# Designing an antibody Fv against a RelE/ParE family toxin

Our target is a bacterial type II toxin-antitoxin system toxin of the RelE/ParE family.

Target sequence: MNLRILVSAIEDLDLGRLFYERQGEGLGAYFLNSLFSEIDSLILYAGIHRKVFGYHRLIARRFPYGVYYRVEDDEVVVVWRVLDLRRSPARIRREVEG

Starting design, with heavy (H:) and light (L:) chains each numbered sequentially: VH: QVQLQESGPGLVKPSETLSLTCTVSGGSISSRYLSWGWIRQPPGKGLEWIGSINYFEIPKYNPSLKSRVTISVDTSKNQFSLKMNSMTAADTAVYYCARIPNLITDGIVDWWGGTADYWGQGTLVTVSS VL: QSALTQPPSVSGAPGQRVAISCTGSSANIGAGLYVHWYQQLPRTAPKLLIYGNNKRPSGVPDRFSGSQSGTSASLVITGLQPEDEADYFCQSFDSSLRASVFGTGTKVTVL

Predicted complex (target, then binder):
């Protein structure tokens, strides 16, 4: 199953990296490694996560982030956004839905 | 005209560490949607992926080699490198560096890694006492 | 063994059609993962020939074409030329190995 990620989700990851690096040296790299591992896991677990706002949401284990994705045409996983879950639900919904 | 050039020793003793560098010219190594990879080919045999490293400097390794491989980037020199520990005669091969574009189309990136569209000329590494 | 298997050799006369199979599994080609093809002329680095199952990079002649069906892929060369004598490798991502894999390779001989 091919795994695709939108440029907007890549930008989300980079923003998270910058945010955590400002919190402490090396935390940006730790954030990225953790989130990359969660996204990699979709090769096994795509489709099992609960849907929120019309997207499956993988909740990251080490950071308060949600990976929002869809399974398209039963063969392609598309990661749409990677968002901080500490934001209000209304703001998250608006960013995920466009 | 992006060009890649491998450099490093042609002869390595058993149990020692191989260290190779790939110099990128005609383009920047720091591109958000490019990865940089290493592939090897034992003489007269097929191709084997070793690993790659992305813009965020997160590597992906062939699991059969992962325990002894490190890929890293030096953006100031526009270079990336391969270290491989505990070399044996089975590691004798031509080592290639390569550019791996990740962008499929506007706005969409292939997560697993794409194709190797530009290759270095290759450098033979012989493991012998 | 190799996750992607190719015949060791195929041959044809100039102008003929040859086909190279790439046999995978449900963990790679059968999972819908893309197949790519590389040409390696003697004593040179491989060159990307086909990507995304059937797309040609700029500069690759249209006598090279690729296809995928089920757990297998095929590279077809029509109008075979002497300069097509080379090794050809397929490549895909394997979901069980979580790694990119190359096929076993096929030598094309032009008679």
């Amino acid at each position: 199953m091919n795994l695709r990620i939108l440029v907007s989700a890549i930008e989300d990851l980079d923003l998270g990296r910058l945010f955590y690096e400002r919190q402490g040296e090396g935390l940006g790299a730790y954030f990225l490694n953790s989130l990359f591992s969660e996204i990699d896991s979709l090769i096994l677990y795509a489709g099992i996560h609960r849907k929120v706002f019309g997207y499956h949401r993988l909740i990251a284990r080490r950071f308060p982030y949600g990976v929002y994705y869809r399974v398209e045409d039963d063969e392609v996983v598309v990661v749409w956004r990677v968002l901080d879950l500490r934001r209000s639900p209304a703001r998250i919904r608006r960013e995920v839905e466009g | 005209q992006v060009q890649l050039q491998e450099s490093g020793p042609g002869l390595v003793k058993p149990s020692e560490t191989l260290s190779l560098t790939c110099t990128v010219s005609g383009g920047s190594i720091s591109s958000r949607y490019l990865s940089w990879g290493w592939i090897r080919q034992p003489p007269g045999k097929g191709l084997e992926w070793i690993g790659s490293i992305n813009y965020f400097e997160i590597p992906k390794y062939n699991p059969s080699l992962k325990s002894r491989v490190t890929i890293s980037v030096d953006t100031s020199k526009n270079q990336f490198s391969l270290k491989m520990n505990s070399m044996t005669a089975a590691d004798t091969a031509v080592y290639y560096c390569a550019r791996i574009p990740n962008l499929i189309t506007d706005g969409i990136v292939d997560w697993w890694g794409g194709t190797a569209d530009y290759w270095g000329q290759g450098t033979l590494v012989t493991v012998s006492s | 063994q190799s996750a992607l298997t190719q015949p060791p050799s195929v041959s044809g006369a100039p102008g003929q059609r040859v086909a190279i199979s790439c046999t995978g599994s449900s963990a790679n080609i059968g999972a819908g993962l893309y197949v790519h093809w590389y040409q390696q002329l003697p004593r040179t680095a491989p060159k990307l020939l086909i990507y995304g199952n059937n797309k040609r990079p700029s500069g690759v002649p249209d006598r090279f074409s690729g296809s995928q069906s089920g757990t297998s892929a095929s590279l077809v060369i029509t109008g075979l030329q002497p300069e097509d004598e080379a090794d050809y490798f397929c490549q895909s991502f394997d979901s069980s190995l979580r790694a990119s894999v190359f096929g076993t390779g096929t030598k094309v001989t032009v008679l």

Every structure and outcome here is a computed prediction, with no experiment behind it.

Trial 1. We begin with H:G107M in CDR-H3 of the starting design, our first template. The glycine makes a backbone hydrogen bond with V7 of the target, whose residues carry no prefix. The predicted interaction suffers greatly. The variant has no reliable binding pose, perhaps because this close approach leaves little room for a side chain, or because the loop needs glycine's flexibility.

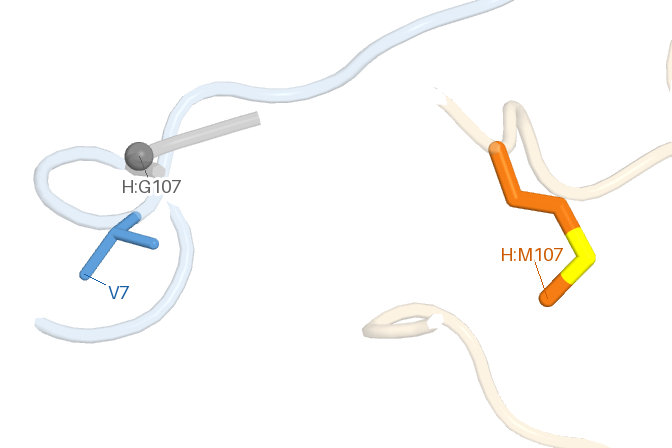
H:G107M near V7, overlaid on the template's pose, with the old residue gray, the new side chain orange and the target's residues blue. These views use one predicted model apiece and draw its polar contacts as dashes; the discussion ignores those that don't recur across predictions.

Trial 2. H:R32K, in CDR-H1, replaces an arginine that rests against I10 and forms a salt bridge with D14. With lysine in place, the binder is predicted to outbind the template. The I10 contact goes, but the lysine pairs with both E11 and D14, so its compact charged tip may sit better between these helix carboxylates. This variant becomes the template.

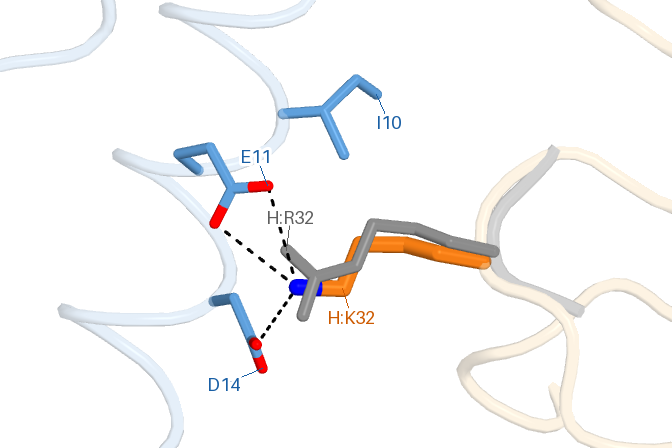
H:R32K with I10, E11 and D14.

Trial 3. H:F56E, in CDR-H2, changes a phenylalanine that lies against I10, D14, L32 and F36. The variant is predicted to lower affinity sharply, and we keep the template. No dependable pose emerges. Glutamate would bring negative charge onto a largely hydrophobic patch and close to D14, probably a poor trade for an aromatic ring.

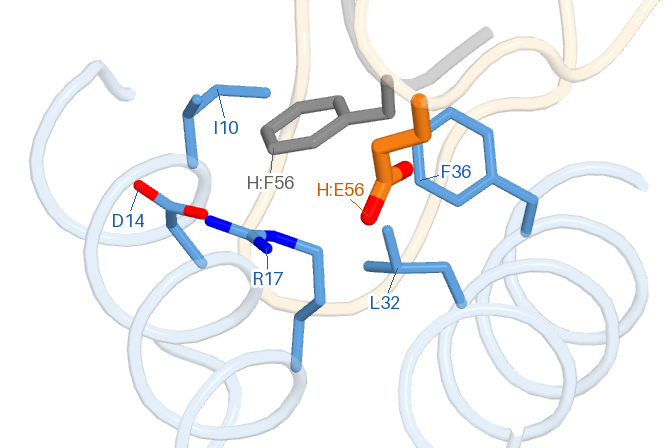
H:F56E overlaid on the template's pose, with I10, D14, R17, L32 and F36.

Trial 4. Next is H:W111L in CDR-H3. This tryptophan contacts L3, I5, F36 and I39, hydrogen-bonds to D40, and pairs its backbone with that of L3. The modelled interaction suffers badly, and the template stands. Leucine keeps only F36. Nearby, H:V109 gains I10 and H:W112 bonds to D40, but the H:K32 bridge to D14 and light-chain contacts with N2 and I43 disappear. Leucine seems too small to span this site between strand and helix.

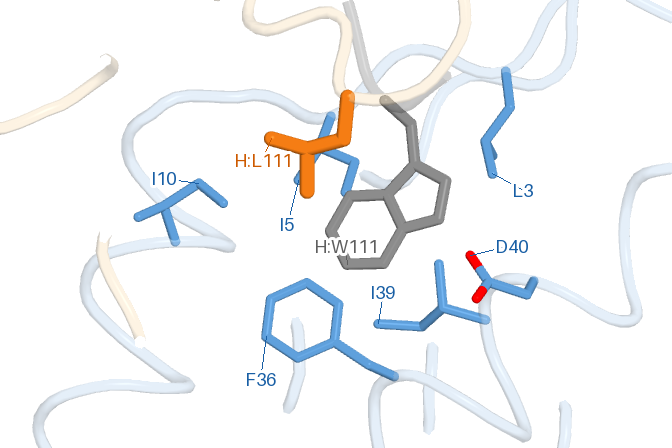
H:W111L with L3, I5, F36, I39 and D40.

Trial 5. H:V109P alters a CDR-H3 valine that meets I5 through both side-chain contact and backbone hydrogen bonding. With proline here, the binder is expected to fall far short of the template, which we retain. The variant cannot be placed with confidence. Proline lacks an amide hydrogen and restricts the backbone, so it likely disrupts the pairing with the target's strand.

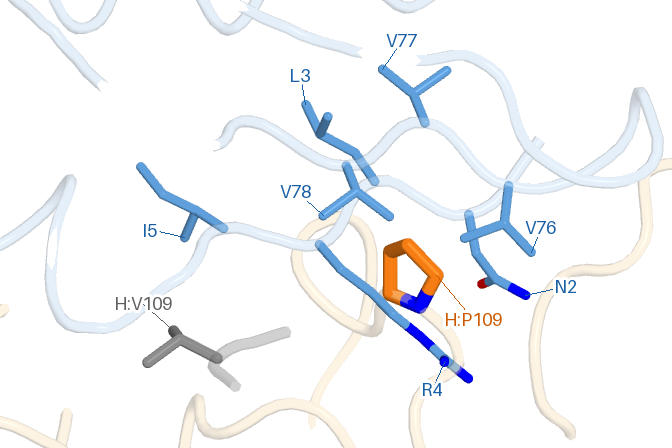
H:V109P overlaid on the template's pose, with nearby target residues including L3, R4 and I5.

Trial 6. H:F56Y adds a hydroxyl to the ring that covers I10, D14, L32 and F36. The prediction is for lower affinity, so phenylalanine stays. Tyrosine retains D14, L32 and F36 and reaches R17, but loses I10. Accommodating the hydroxyl may shift the ring off part of the hydrophobic patch. Together with the glutamate result, this suggests a preference for a wholly nonpolar side chain.

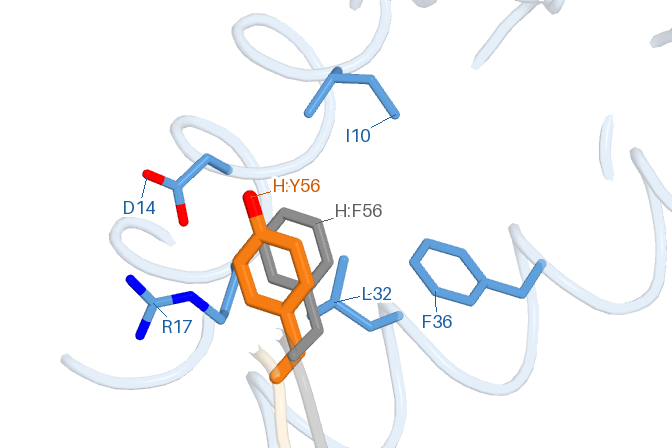
H:F56Y with I10, D14, R17, L32 and F36.

Trial 7. H:W111M puts methionine in place of the tryptophan that engages L3, I5, F36, I39 and D40. The computed interaction suffers, and the template is unchanged. Methionine touches only I10, while H:V109 loses its side-chain contact with I5 and H:W112 loses L3 and I43. Hydrophobicity alone seems insufficient: a broad ring may also hold the neighbouring residues in position.

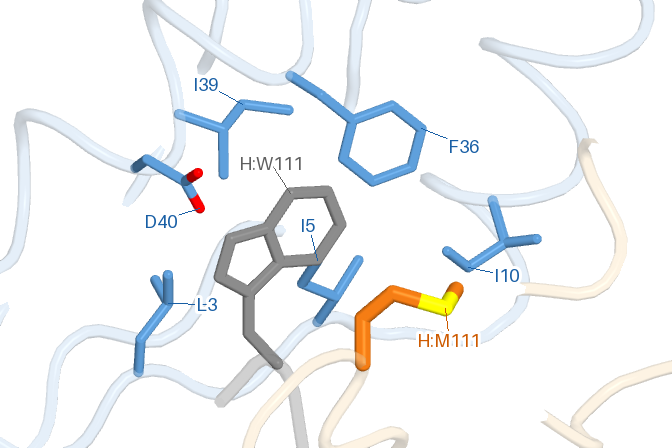
H:W111M with L3, I5, I10, F36, I39 and D40.

Trial 8. H:W111Y offers a different aromatic to the same site of L3, I5, F36, I39 and D40. With tyrosine in place, the binder is predicted to roughly match the template, so we keep tryptophan. Tyrosine preserves the hydrophobic contacts, the backbone bond to L3 and the hydrogen bond to D40, although L:Y34 loses touch with N2. In this template, a ring with a hydrogen-bond donor appears to be enough.

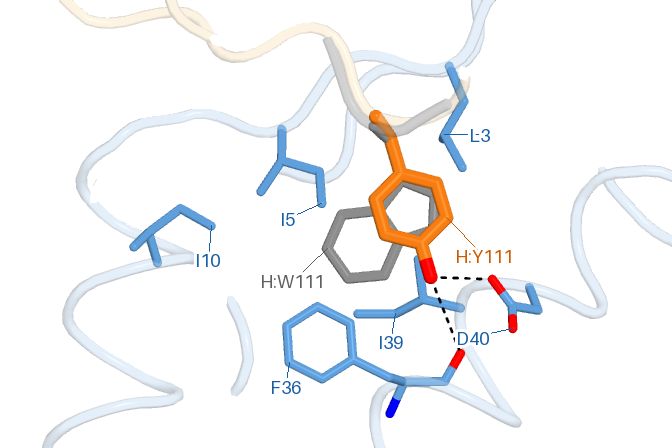
H:W111Y with L3, I5, F36, I39 and D40.

Trial 9. On the light chain, L:L33R changes a CDR-L1 leucine that leans on N2. The variant is predicted to preserve affinity and is not carried forward. Arginine hydrogen-bonds to the backbone of M1, while both this position and L:Y34 give up contact with N2. Around the target's N-terminus, one modest interaction can apparently stand in for another.

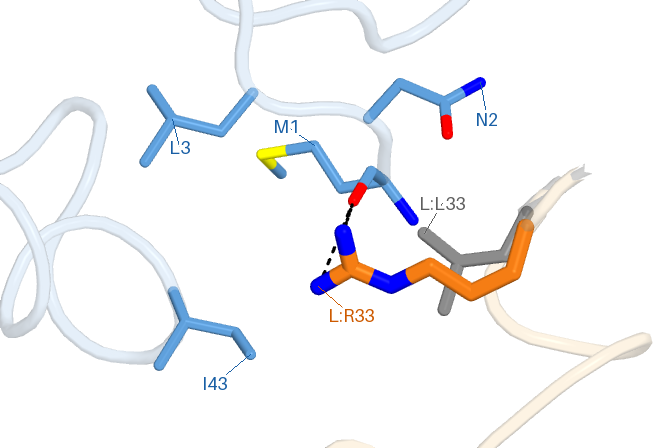
L:L33R with M1, N2, L3 and I43.

Trial 10. H:W112K, in CDR-H3, replaces a tryptophan that lies against L3, D40 and I43 and hydrogen-bonds to the backbone of M1. The predicted interaction suffers severely, so the template holds. No trustworthy pose is found. We might imagine lysine pairing with D40, but placing a charge against L3 and I43 probably costs more than that could return.

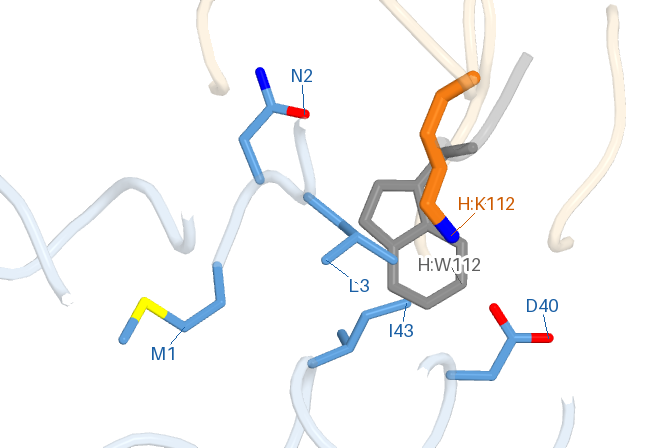
H:W112K with M1, N2, L3, D40 and I43.

Trial 11. H:I104P changes a CDR-H3 isoleucine that rests on R4. With this mutation, the binder is predicted to underperform the template by a wide margin, and we set it aside. Proline makes no consistent target contact, though L:Y34 now lies against R4. Isoleucine may supply a useful nonpolar surface for the long arginine side chain, and proline may also distort the loop.

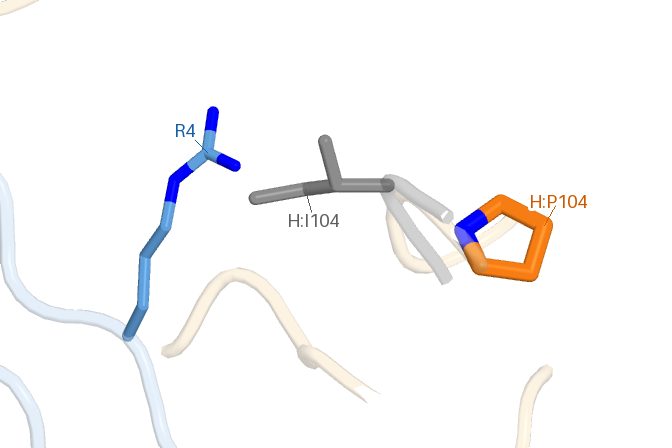
H:I104P with R4.

Trial 12. H:Y33W enlarges a CDR-H1 tyrosine that contacts V7 and I10 and hydrogen-bonds to E11. The variant is computed to be affinity-lowering, and tyrosine stays. Tryptophan keeps V7 and I10 but not the bond to E11, and H:K32 loses its bridge to D14. The bulkier ring may fit less well where this helix turns from hydrophobic to acidic.

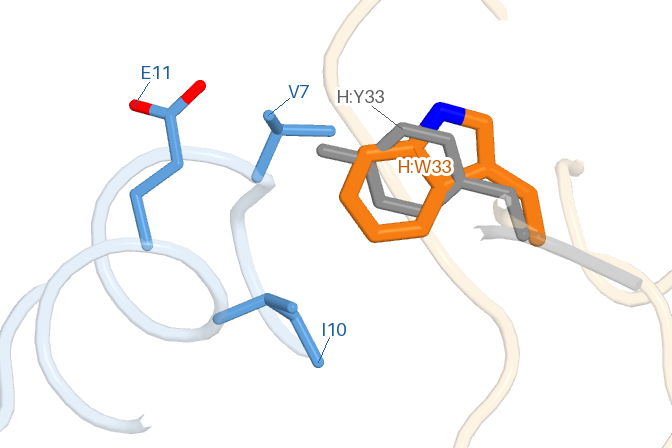
H:Y33W with V7, I10 and E11.

Trial 13. H:W112L exchanges the tryptophan that touches L3, D40, I43 and the backbone of M1 for leucine. The predicted interaction benefits, making this our new template. Leucine keeps only L3 and I43. Elsewhere, H:K32 loses its bridge to D14, and L:G32 and L:Y34 lose their contacts with N2. The contacts alone do not explain the gain, though a compact nonpolar side chain may simply fit L3 and I43 more comfortably.

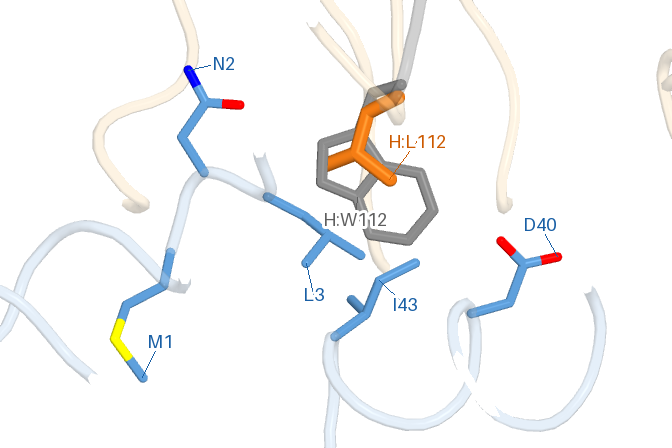
H:W112L with M1, N2, L3, D40 and I43.

Trial 14. L:R98S shortens a CDR-L3 arginine that now lies against I43. With serine in place, the binder is expected to do far worse than the template, so arginine remains. Serine has no stable target contact. H:W111 gains I10 but loses I39, H:I104 loses R4, and H:V109 loses side-chain contact with I5. The long arginine may help brace the interface, including the seating of CDR-H3.

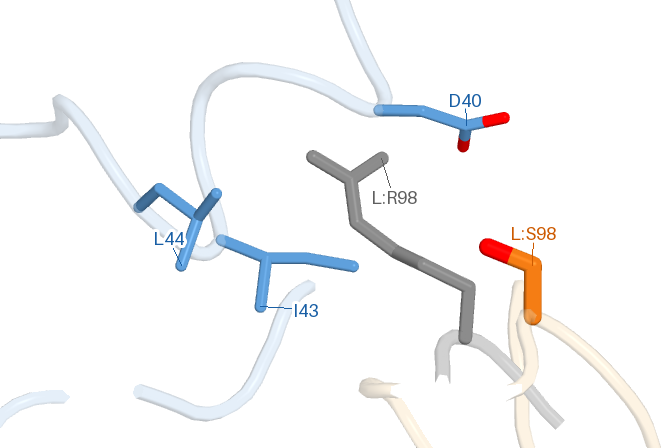
L:R98S with D40, I43 and L44.

Trial 15. L:S100I changes a CDR-L3 serine that has no persistent contact with the target. The variant is predicted to be strongly affinity-lowering, and we keep the template. Isoleucine makes no lasting contact either, yet H:I104 loses its contact with R4 and L:Y34 its hydrogen bond to the same residue. The effect is presumably indirect, with the branched side chain crowding the binder's own loops.

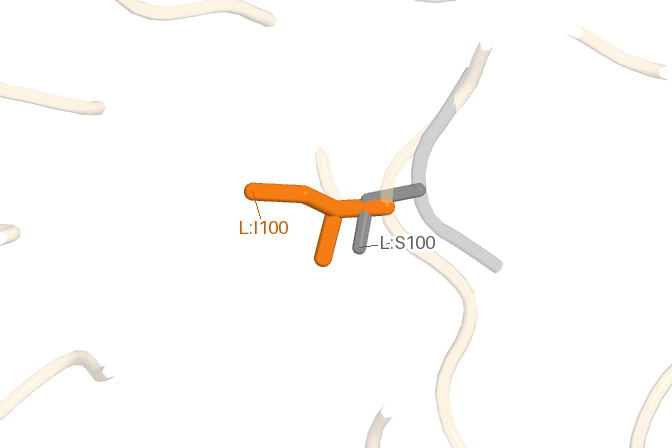
A close-up of L:S100I, with no target residue near enough to be drawn.

Trial 16. H:Y33I removes the ring that, in the current template, rests on V7 and I10. The modelled interaction suffers heavily, and the template stays. Isoleucine only grazes V7. H:K32 picks up I10, H:Y55 bonds to D14 and H:F56 reaches L13, evidently without compensating. Isoleucine seems to lack the reach for this helix face, where tyrosine is favored over both substitutes.

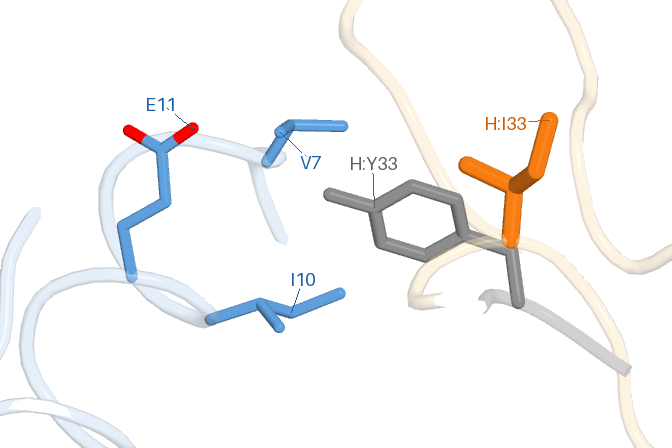
H:Y33I with V7, I10 and E11.

Trial 17. We apply H:W111Y to the template that carries H:L112. The tryptophan still contacts L3, I5, F36 and I39, with hydrogen bonds to D40 and the L3 backbone. With tyrosine in place, the binder is predicted to fall far below the template, and tryptophan stays. No convincing pose emerges, although this mutation was neutral in trial 8. The backgrounds differ only at H:112, which suggests that the loop tolerates losing either tryptophan to these substitutes, but not both.

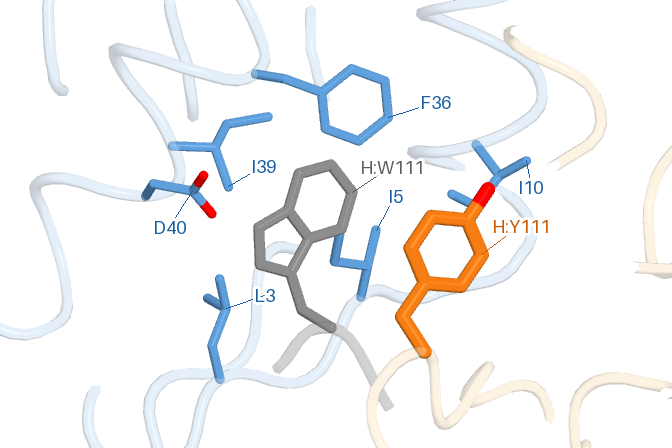
H:W111Y with L3, I5, F36, I39 and D40.

The best design overall is the one from trial 13, carrying H:R32K and H:W112L. Its interface is modelled with confidence, and it is predicted to bind far better than the starting design.

Final design: VH: QVQLQESGPGLVKPSETLSLTCTVSGGSISSKYLSWGWIRQPPGKGLEWIGSINYFEIPKYNPSLKSRVTISVDTSKNQFSLKMNSMTAADTAVYYCARIPNLITDGIVDWLGGTADYWGQGTLVTVSS VL: QSALTQPPSVSGAPGQRVAISCTGSSANIGAGLYVHWYQQLPRTAPKLLIYGNNKRPSGVPDRFSGSQSGTSASLVITGLQPEDEADYFCQSFDSSLRASVFGTGTKVTVL

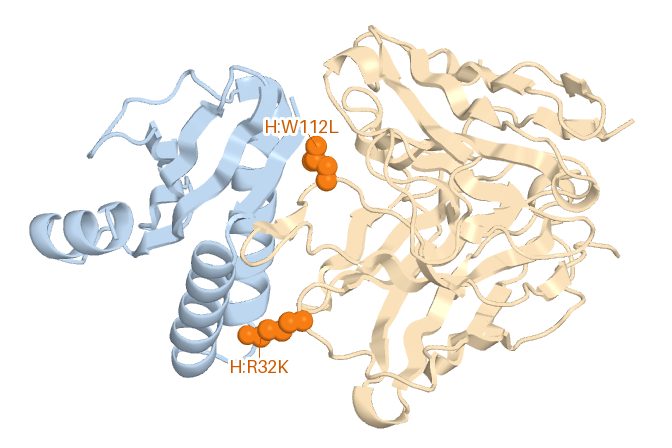
The final complex, with the target pale blue, the binder pale orange and the side chains that differ from the start as orange spheres.

So what does this target want? The predictions favor a CDR-H3 that runs along its N-terminal strand and into the following helix, with backbone bonds from H:W111 to L3, H:V109 to I5 and H:G107 to V7. They favor keeping that glycine and avoiding proline at H:109 and H:104. H:W111 does best as a large aromatic that covers L3, I5, F36 and I39 and donates a hydrogen bond to D40. Beside it, H:112 favors a compact hydrophobe against L3 and I43.

On the helices, the predictions favor phenylalanine at H:56 against I10, L32 and F36, and tyrosine at H:33 over V7 and I10. Lysine is preferred to arginine at H:32, near E11 and D14, although its salt bridges do not persist in the final model. R4 is held by H:I104, H:I108 and L:Y34, while the light chain does best with a long arginine at L:98 against I43 and a small serine at L:100.

The models argue against charges at H:56 and H:112, against non-aromatic replacements at H:33 and H:111, and against assuming that a mutation tolerated in one template will be tolerated in the next.